User: How can a small protein grip a surface of strands and loops, where greasy side chains mingle with polar groups that must shed water to bind? My target is a GRAM domain-containing protein from Bacteroidota.

Target: MLTPDEHIEIEDTTNLWRGIEAVGGKLYLTNKKLVFKPHKLNIQKGQINIHYNNITEIRKRKTAKVIDNGIQIKTHDGNEFNFVINEREKWIEKLNNKIK

Starting minibinder: DDDLSMRKWRLERKERDIDDDGDPVLRIVVAAILEEDGEPIPARFTFRYNPETATISGLKVDANRPLDEASVRMMAIALGFQLANQ

In silico complex, binder last:
Amino acid sequence: MLTPDEHIEIEDTTNLWRGIEAVGGKLYLTNKKLVFKPHKLNIQKGQINIHYNNITEIRKRKTAKVIDNGIQIKTHDGNEFNFVINEREKWIEKLNNKIK
Amino acid sequence: DDDLSMRKWRLERKERDIDDDGDPVLRIVVAAILEEDGEPIPARFTFRYNPETATISGLKVDANRPLDEASVRMMAIALGFQLANQ
Repeated sequence: MLTPDEHIEIEDTTNLWRGIEAVGGKLYLTNKKLVFKPHKLNIQKGQINIHYNNITEIRKRKTAKVIDNGIQIKTHDGNEFNFVINEREKWIEKLNNKIK
Repeated sequence: DDDLSMRKWRLERKERDIDDDGDPVLRIVVAAILEEDGEPIPARFTFRYNPETATISGLKVDANRPLDEASVRMMAIALGFQLANQ
């Protein structure tokens, strides 16, 4: 859900892994935050919003220790979000620009 | 202990298919060598990958011993994601 002055800069299909759960959905980079929206009413997880000022670290992650298609995002509250995503260097560059 | 990991993998088959809901998917077969406690485990993944949702279905992993279900599911999703984008 976006506010009236919020807009999407890039979006793509992703899979979010948190612990043992893996949820397919869409990842949106907006002017204000990173938004993950689960696909097809996998609503038990709900939408996840990660405001840029809450991000403490962005790093590349090898999925299953062999596949170079993951990024890990850590937040101030100690949460970790592991996304499998295309063009991860583009996402990392844009995120780094947002968090300075 | 015993983080199951994938040592290496090779694509055996990637075909267009339609799932039970009528969505276009990829039918994927991958031969892999997994690793647990330093021991190699030959395994064969068979699954369907939906590139619109980044989800899998019908996952079957053939190996000569039981494997952690969450780990092999994670591996299959990562493989499907990579193979759909090439």

Advisor: It needs to match shape while giving buried polar groups new partners. The structures and binding effects here, however plausible, are computed rather than measured. Each mutant carries replacements in the binder and is compared with the baseline, the best design so far.

User: Do M6L, E52P, L79I and F81W improve affinity?

Advisor: No, predicted affinity drops. Neither the start nor this mutant docks convincingly, so contacts offer no explanation.

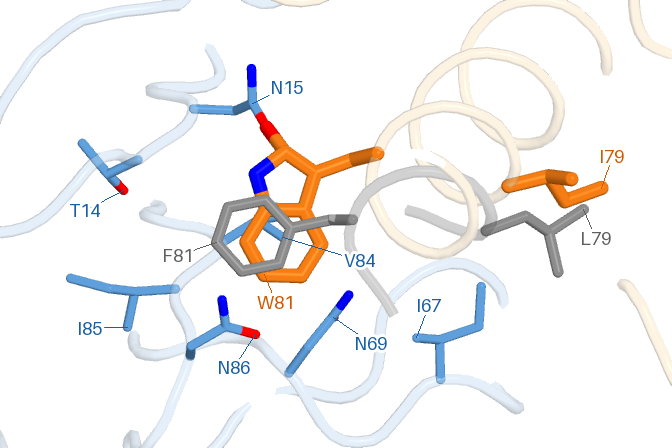
F81W and L79I near target Ile67, Val84 and Ile85, with old side chains gray, new ones orange and target residues blue. Throughout, dashed lines are the polar contacts of just the one model drawn; a bond that most other predictions lack is treated as absent in the text.

User: R73N, A78M, F81Y and N85D would impair recognition. True?

Advisor: True, as modelled. All lie in the binder's helix, but its placement remains uncertain.

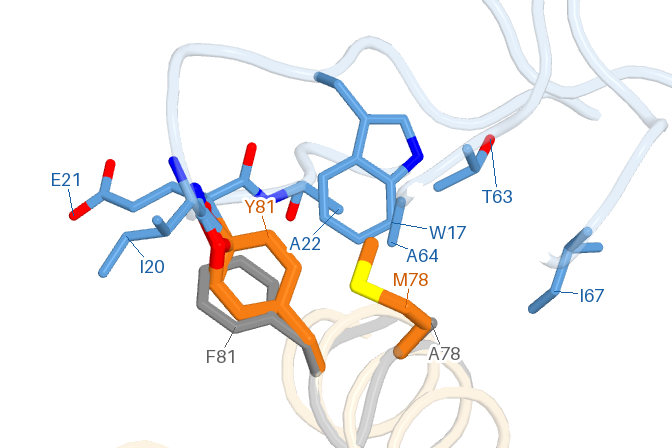
F81Y and A78M near target Trp17, Thr63 and Ile67, with the old binder superimposed on the new pose.

User: Should S5Q, T53V, A54D and M74V go into affinity maturation?

Advisor: No, they seem to undermine predicted binding. There is no reliable pose to show why.

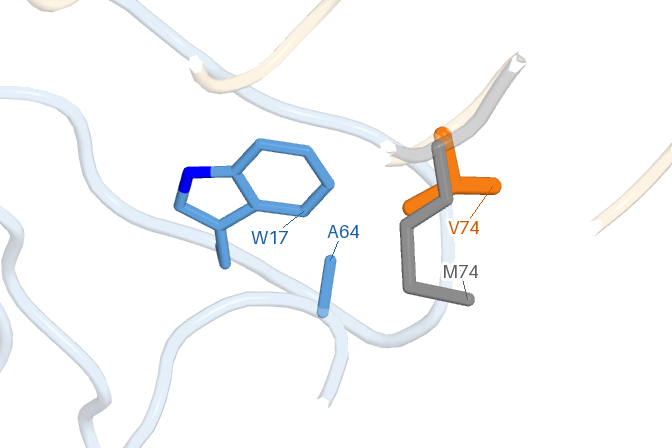
M74V near target Trp17 and Ala64, with the old binder superimposed on the new pose.

User: Does A70W improve affinity?

Advisor: No, predicted affinity is about steady. A large ring on the helix leaves docking unresolved, and the baseline stays.

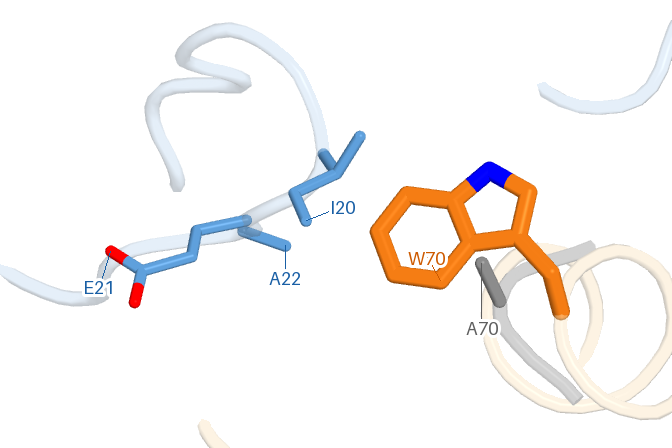
A70W near target Ile20, Glu21 and Ala22.

User: Would A54E, R73F, M74F and L79R impair recognition?

Advisor: Yes, in the prediction. Reshuffling charges and adding rings still yields no trustworthy interface.

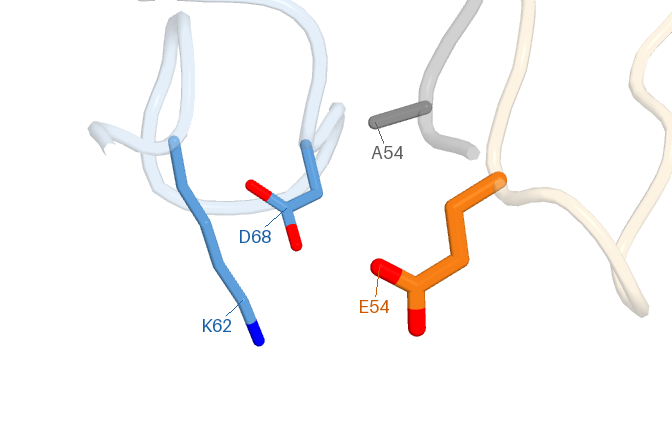
A54E near target Lys62 and Asp68, with the old binder superimposed on the new pose.

User: Should A54N go forward?

Advisor: No, computed binding weakens. This strand position fares worse with an amide than a methyl, though the uncertain pose hides why.

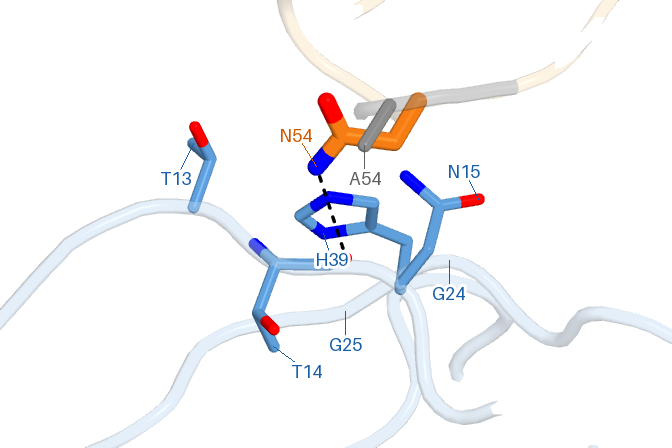
A54N near target Thr14, Asn15 and Gly24.

User: Does T53S improve affinity?

Advisor: Yes, predicted affinity improves greatly, making this the baseline. A credible pose appears, with the binder's loop residue Ser53 hydrogen-bonded to target Gly24, backbone to backbone. Shedding threonine's methyl may let the loop settle, though the bond itself involves no side chain.

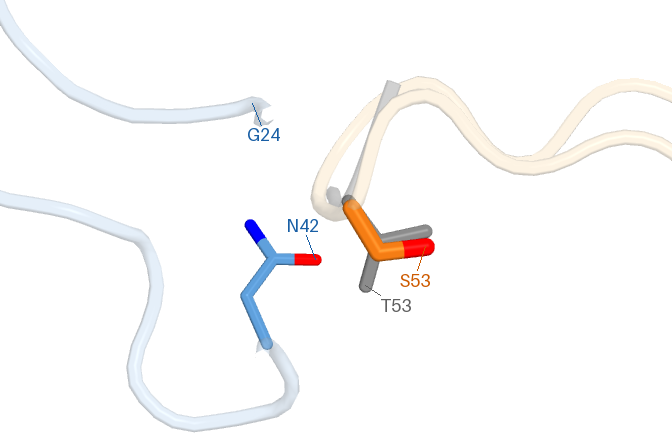
T53S near target Gly24 and Asn42, with the old binder superimposed on the new pose.

User: A78E with F81Y would impair recognition. True?

Advisor: Not true; modelled recognition stays about level, so the baseline stands. On the helix, Glu78 hydrogen-bonds to target Trp17, which alanine only grazed. Tyr81 keeps most of phenylalanine's packing and bonds to the target backbone at Thr13, Val84 and Asn86. Losses elsewhere, including binder Glu52's bond to target His39, may cancel these gains.

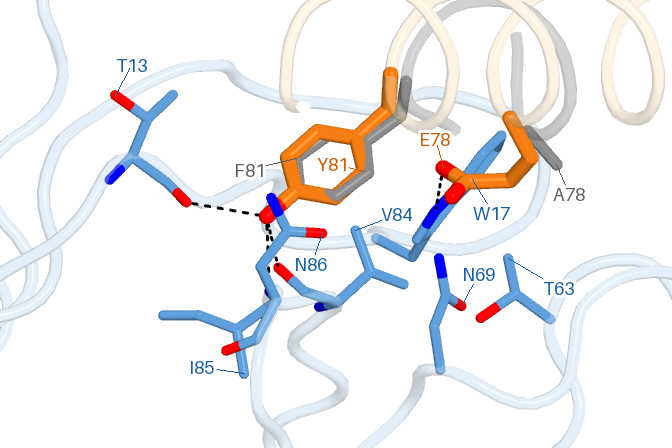
F81Y and A78E near target Thr13, Trp17 and Val84.

User: Is S5D worth including?

Advisor: Not alone; predicted binding falls. On the first strand, serine rests against target Lys65, while aspartate forms a salt bridge with it. However, binder Met75 loses target Val66, and an exposed ion pair may not repay that.

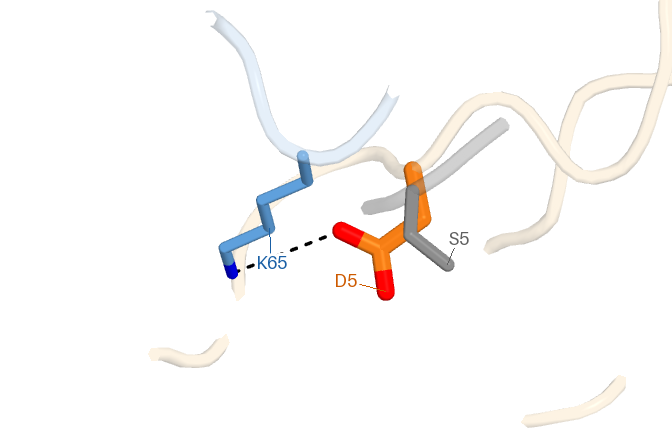
S5D beside target Lys65.

User: Do Q82W and N85H improve affinity?

Advisor: No, computed affinity drops. On the helix, Trp82 leans on target Ile67 just as glutamine did. His85 reaches target Thr13 and bonds through its backbone to Asn86, but loses asparagine's packing there. Binder Glu52's bond to target His39 also goes.

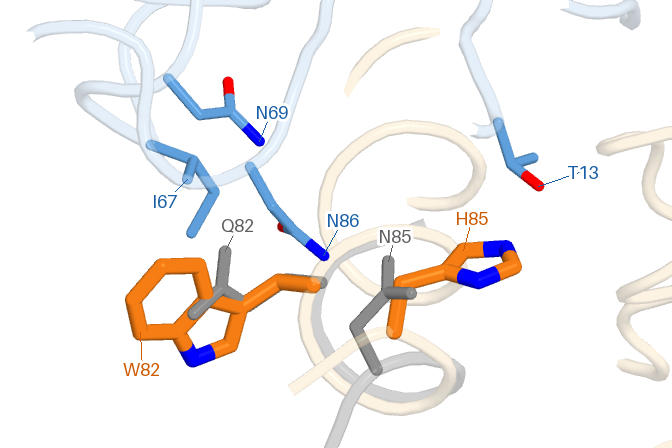
N85H and Q82W near target Thr13, Ile67 and Asn86.

User: S5D with F81I would impair recognition. True?

Advisor: Not true; predicted recognition improves, and both enter the baseline. Asp5 both touches and salt-bridges target Lys65. Ile81 gives up phenylalanine's contacts with target Thr13 through Asn15, keeps Val84 and Ile85, and bonds through its backbone to Asn86. The pose shifts, pairing the backbones of binder Met6 and Ser53 with target Ala64 and Gly25. Since S5D alone fares worse, F81I makes the difference here, perhaps because a smaller hydrophobe permits that shift.

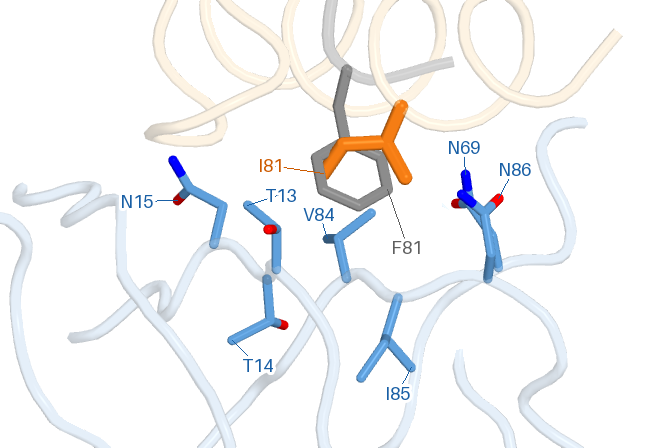
F81I near target Asn15, Val84, Ile85 and Asn86.

User: Should D5E, A70V, L79I and Q82H go forward?

Advisor: No, modelled binding falls sharply. Glu5 keeps the salt bridge and Ile79 still meets target Ile67. Val70 and His82 even firm up faint contacts with target Trp17 and Ile67, respectively. Binder Met6 loses its backbone bond to target Ala64, but that hardly explains so large a drop.

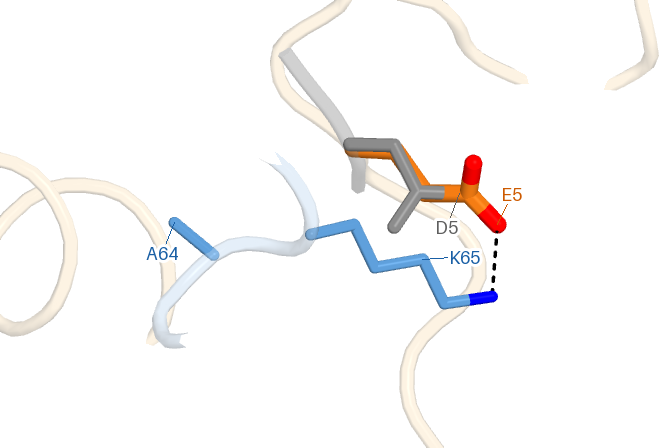
D5E near target Ala64 and Lys65.

User: Do M6L and S53E improve affinity?

Advisor: No, predicted affinity plunges. Leu6 touches target Ala64 and Val66 but loses the backbone bond to Ala64. Glu53 gains a hydrogen bond to target His39 but loses the backbone bond to Gly25. Backbone pairing may matter more than these additions, though neither replacement can be singled out.

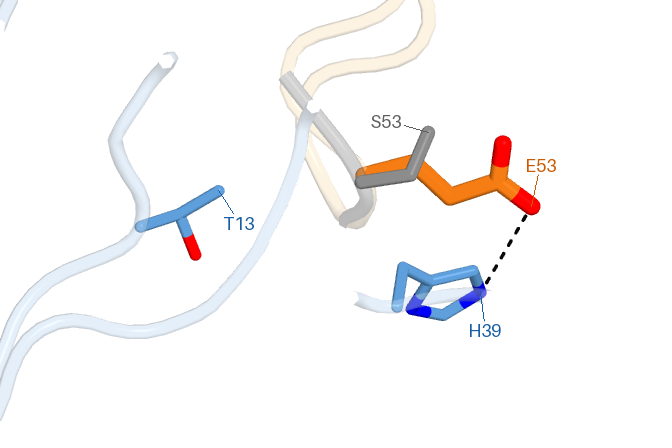
S53E near target Thr13 and His39.

User: Would D1Q, E52K, A54P and I81V impair recognition?

Advisor: Yes, severely in the prediction, and docking becomes unreliable. Previously, binder Asp1 paired with target Lys65, Ala54 met Thr14 and Asn15, and Ile81 covered Val84 and Ile85. Proline lacks a backbone NH and could disrupt the strand, but any of these replacements may contribute.

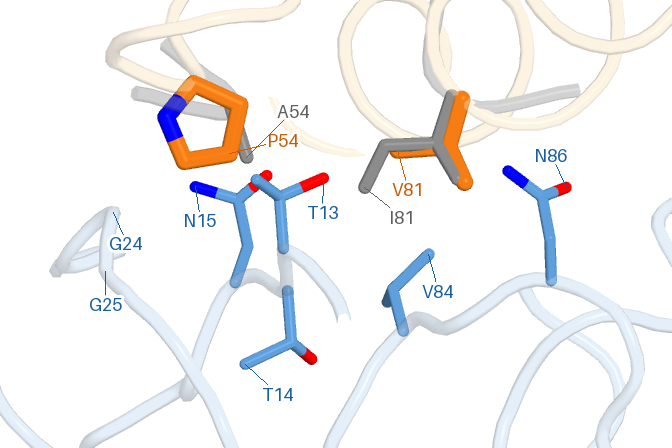
A54P and I81V near target Thr14, Asn15 and Val84.

User: Should D1S and E52G be included?

Advisor: Yes, they seem to boost predicted binding and join the baseline. Ser1 forfeits the salt bridge to target Lys65, while Gly52, like glutamate, only skims Thr13 and His39. These loop contacts don't explain the gain.

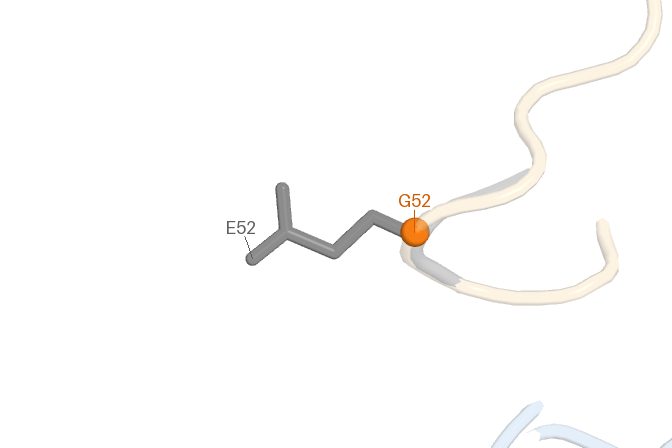
E52G, with no target residue close enough to draw.

User: Do L4R and G52E improve affinity?

Advisor: No, computed affinity drops. Neither loop position engages the target much, before or after. Elsewhere, binder Asp5 lets go of target Lys65 and Met6 loses its bond to Ala64, which may outweigh new packing by the helix.

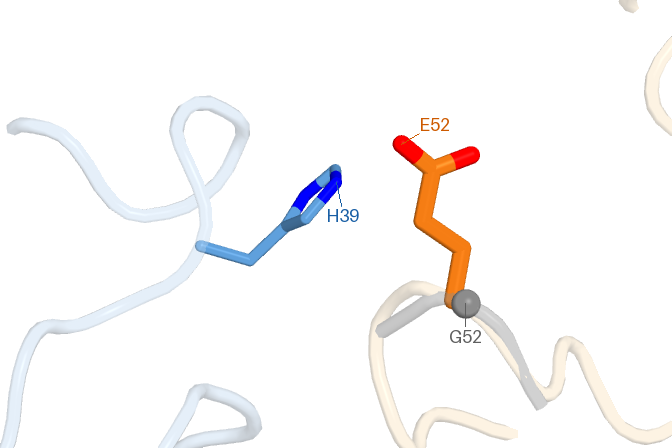
G52E near target His39.

User: D5N with R73K would impair recognition. True?

Advisor: True, and the predicted loss is large. Asn5 still touches target Lys65 but cannot form a salt bridge. On the helix, Lys73 brushes target Trp17, where arginine had no lasting contact. The missing charge is a plausible cause, though it isn't isolated.

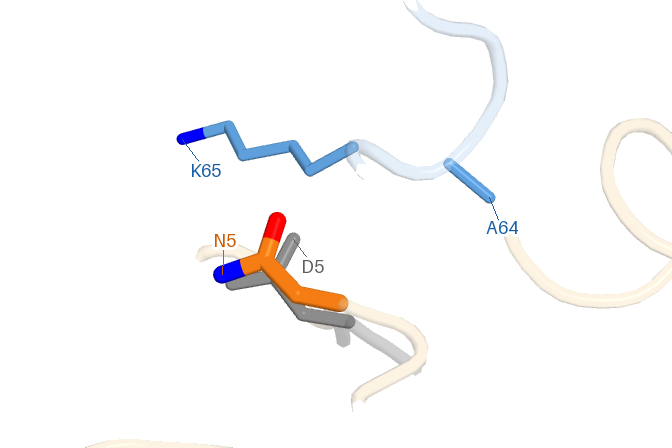
D5N near target Ala64 and Lys65.

User: Should W9Y, G52E, S53N and A78S go forward?

Advisor: Yes, together they raise predicted binding and become the baseline. On the first strand, Tyr9 settles against target Val66, which tryptophan only grazed. Ser78 loses alanine's contact with target Ile67 but adds a hydrogen bond to Thr63, a natural partner for a small hydroxyl. Asn53 preserves the backbone bond to target Gly25, and Glu52 stays peripheral. Binder Glu35 takes over the salt bridge to target Lys65, whose backbone Asp5 now bonds to. The gain comes despite losing binder Met6's bond to target Ala64, and the credit belongs to the set.

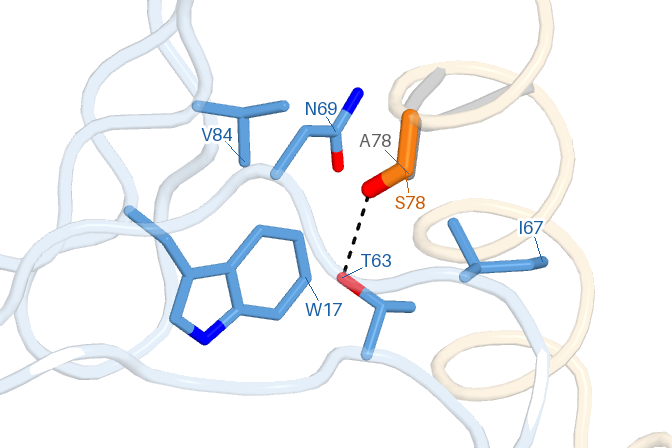
A78S near target Trp17, Thr63 and Asn69.

User: Which design comes out best overall?

Advisor: That last mutant, with a confidently modelled interface and far better predicted binding than the start. It carries D1S, S5D, W9Y, T53N, A78S and F81I.

Final sequence: SDDLDMRKYRLERKERDIDDDGDPVLRIVVAAILEEDGEPIPARFTFRYNPENATISGLKVDANRPLDEASVRMMAISLGIQLANQ

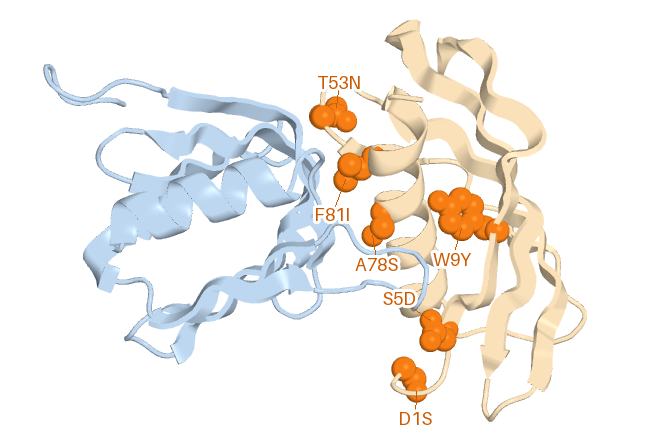
The final complex, with the target pale blue, the binder pale orange and side chains differing from the start as orange spheres.

User: What does this target want from a binder?

Advisor: The predictions favor hydrophobic cover for its Thr63 to Ile67 loop, supplied by binder Met6, Tyr9, Met74, Met75 and Leu79, with Met74 also reaching target Trp17. They favor acidic groups, binder Asp5 and Glu35, near target Lys65, and a small residue at binder position 78, such as serine facing target Thr63.

Isoleucine at binder position 81 suits target Val84 and Ile85. Serine or asparagine at binder position 53 allows backbone pairing with target Gly25, while binder Ala54 and Ile77 meet the Thr14 and Asn15 strand.

The predictions disfavor threonine at binder position 53 and, in the starting design, asparagine at 54. Glutamate at 53, proline at 54, leucine at 6 and asparagine or glutamate at 5 are suspect too, although each appears only alongside other replacements. Avoid adding a salt bridge or a bulky ring at the expense of existing packing and backbone bonds.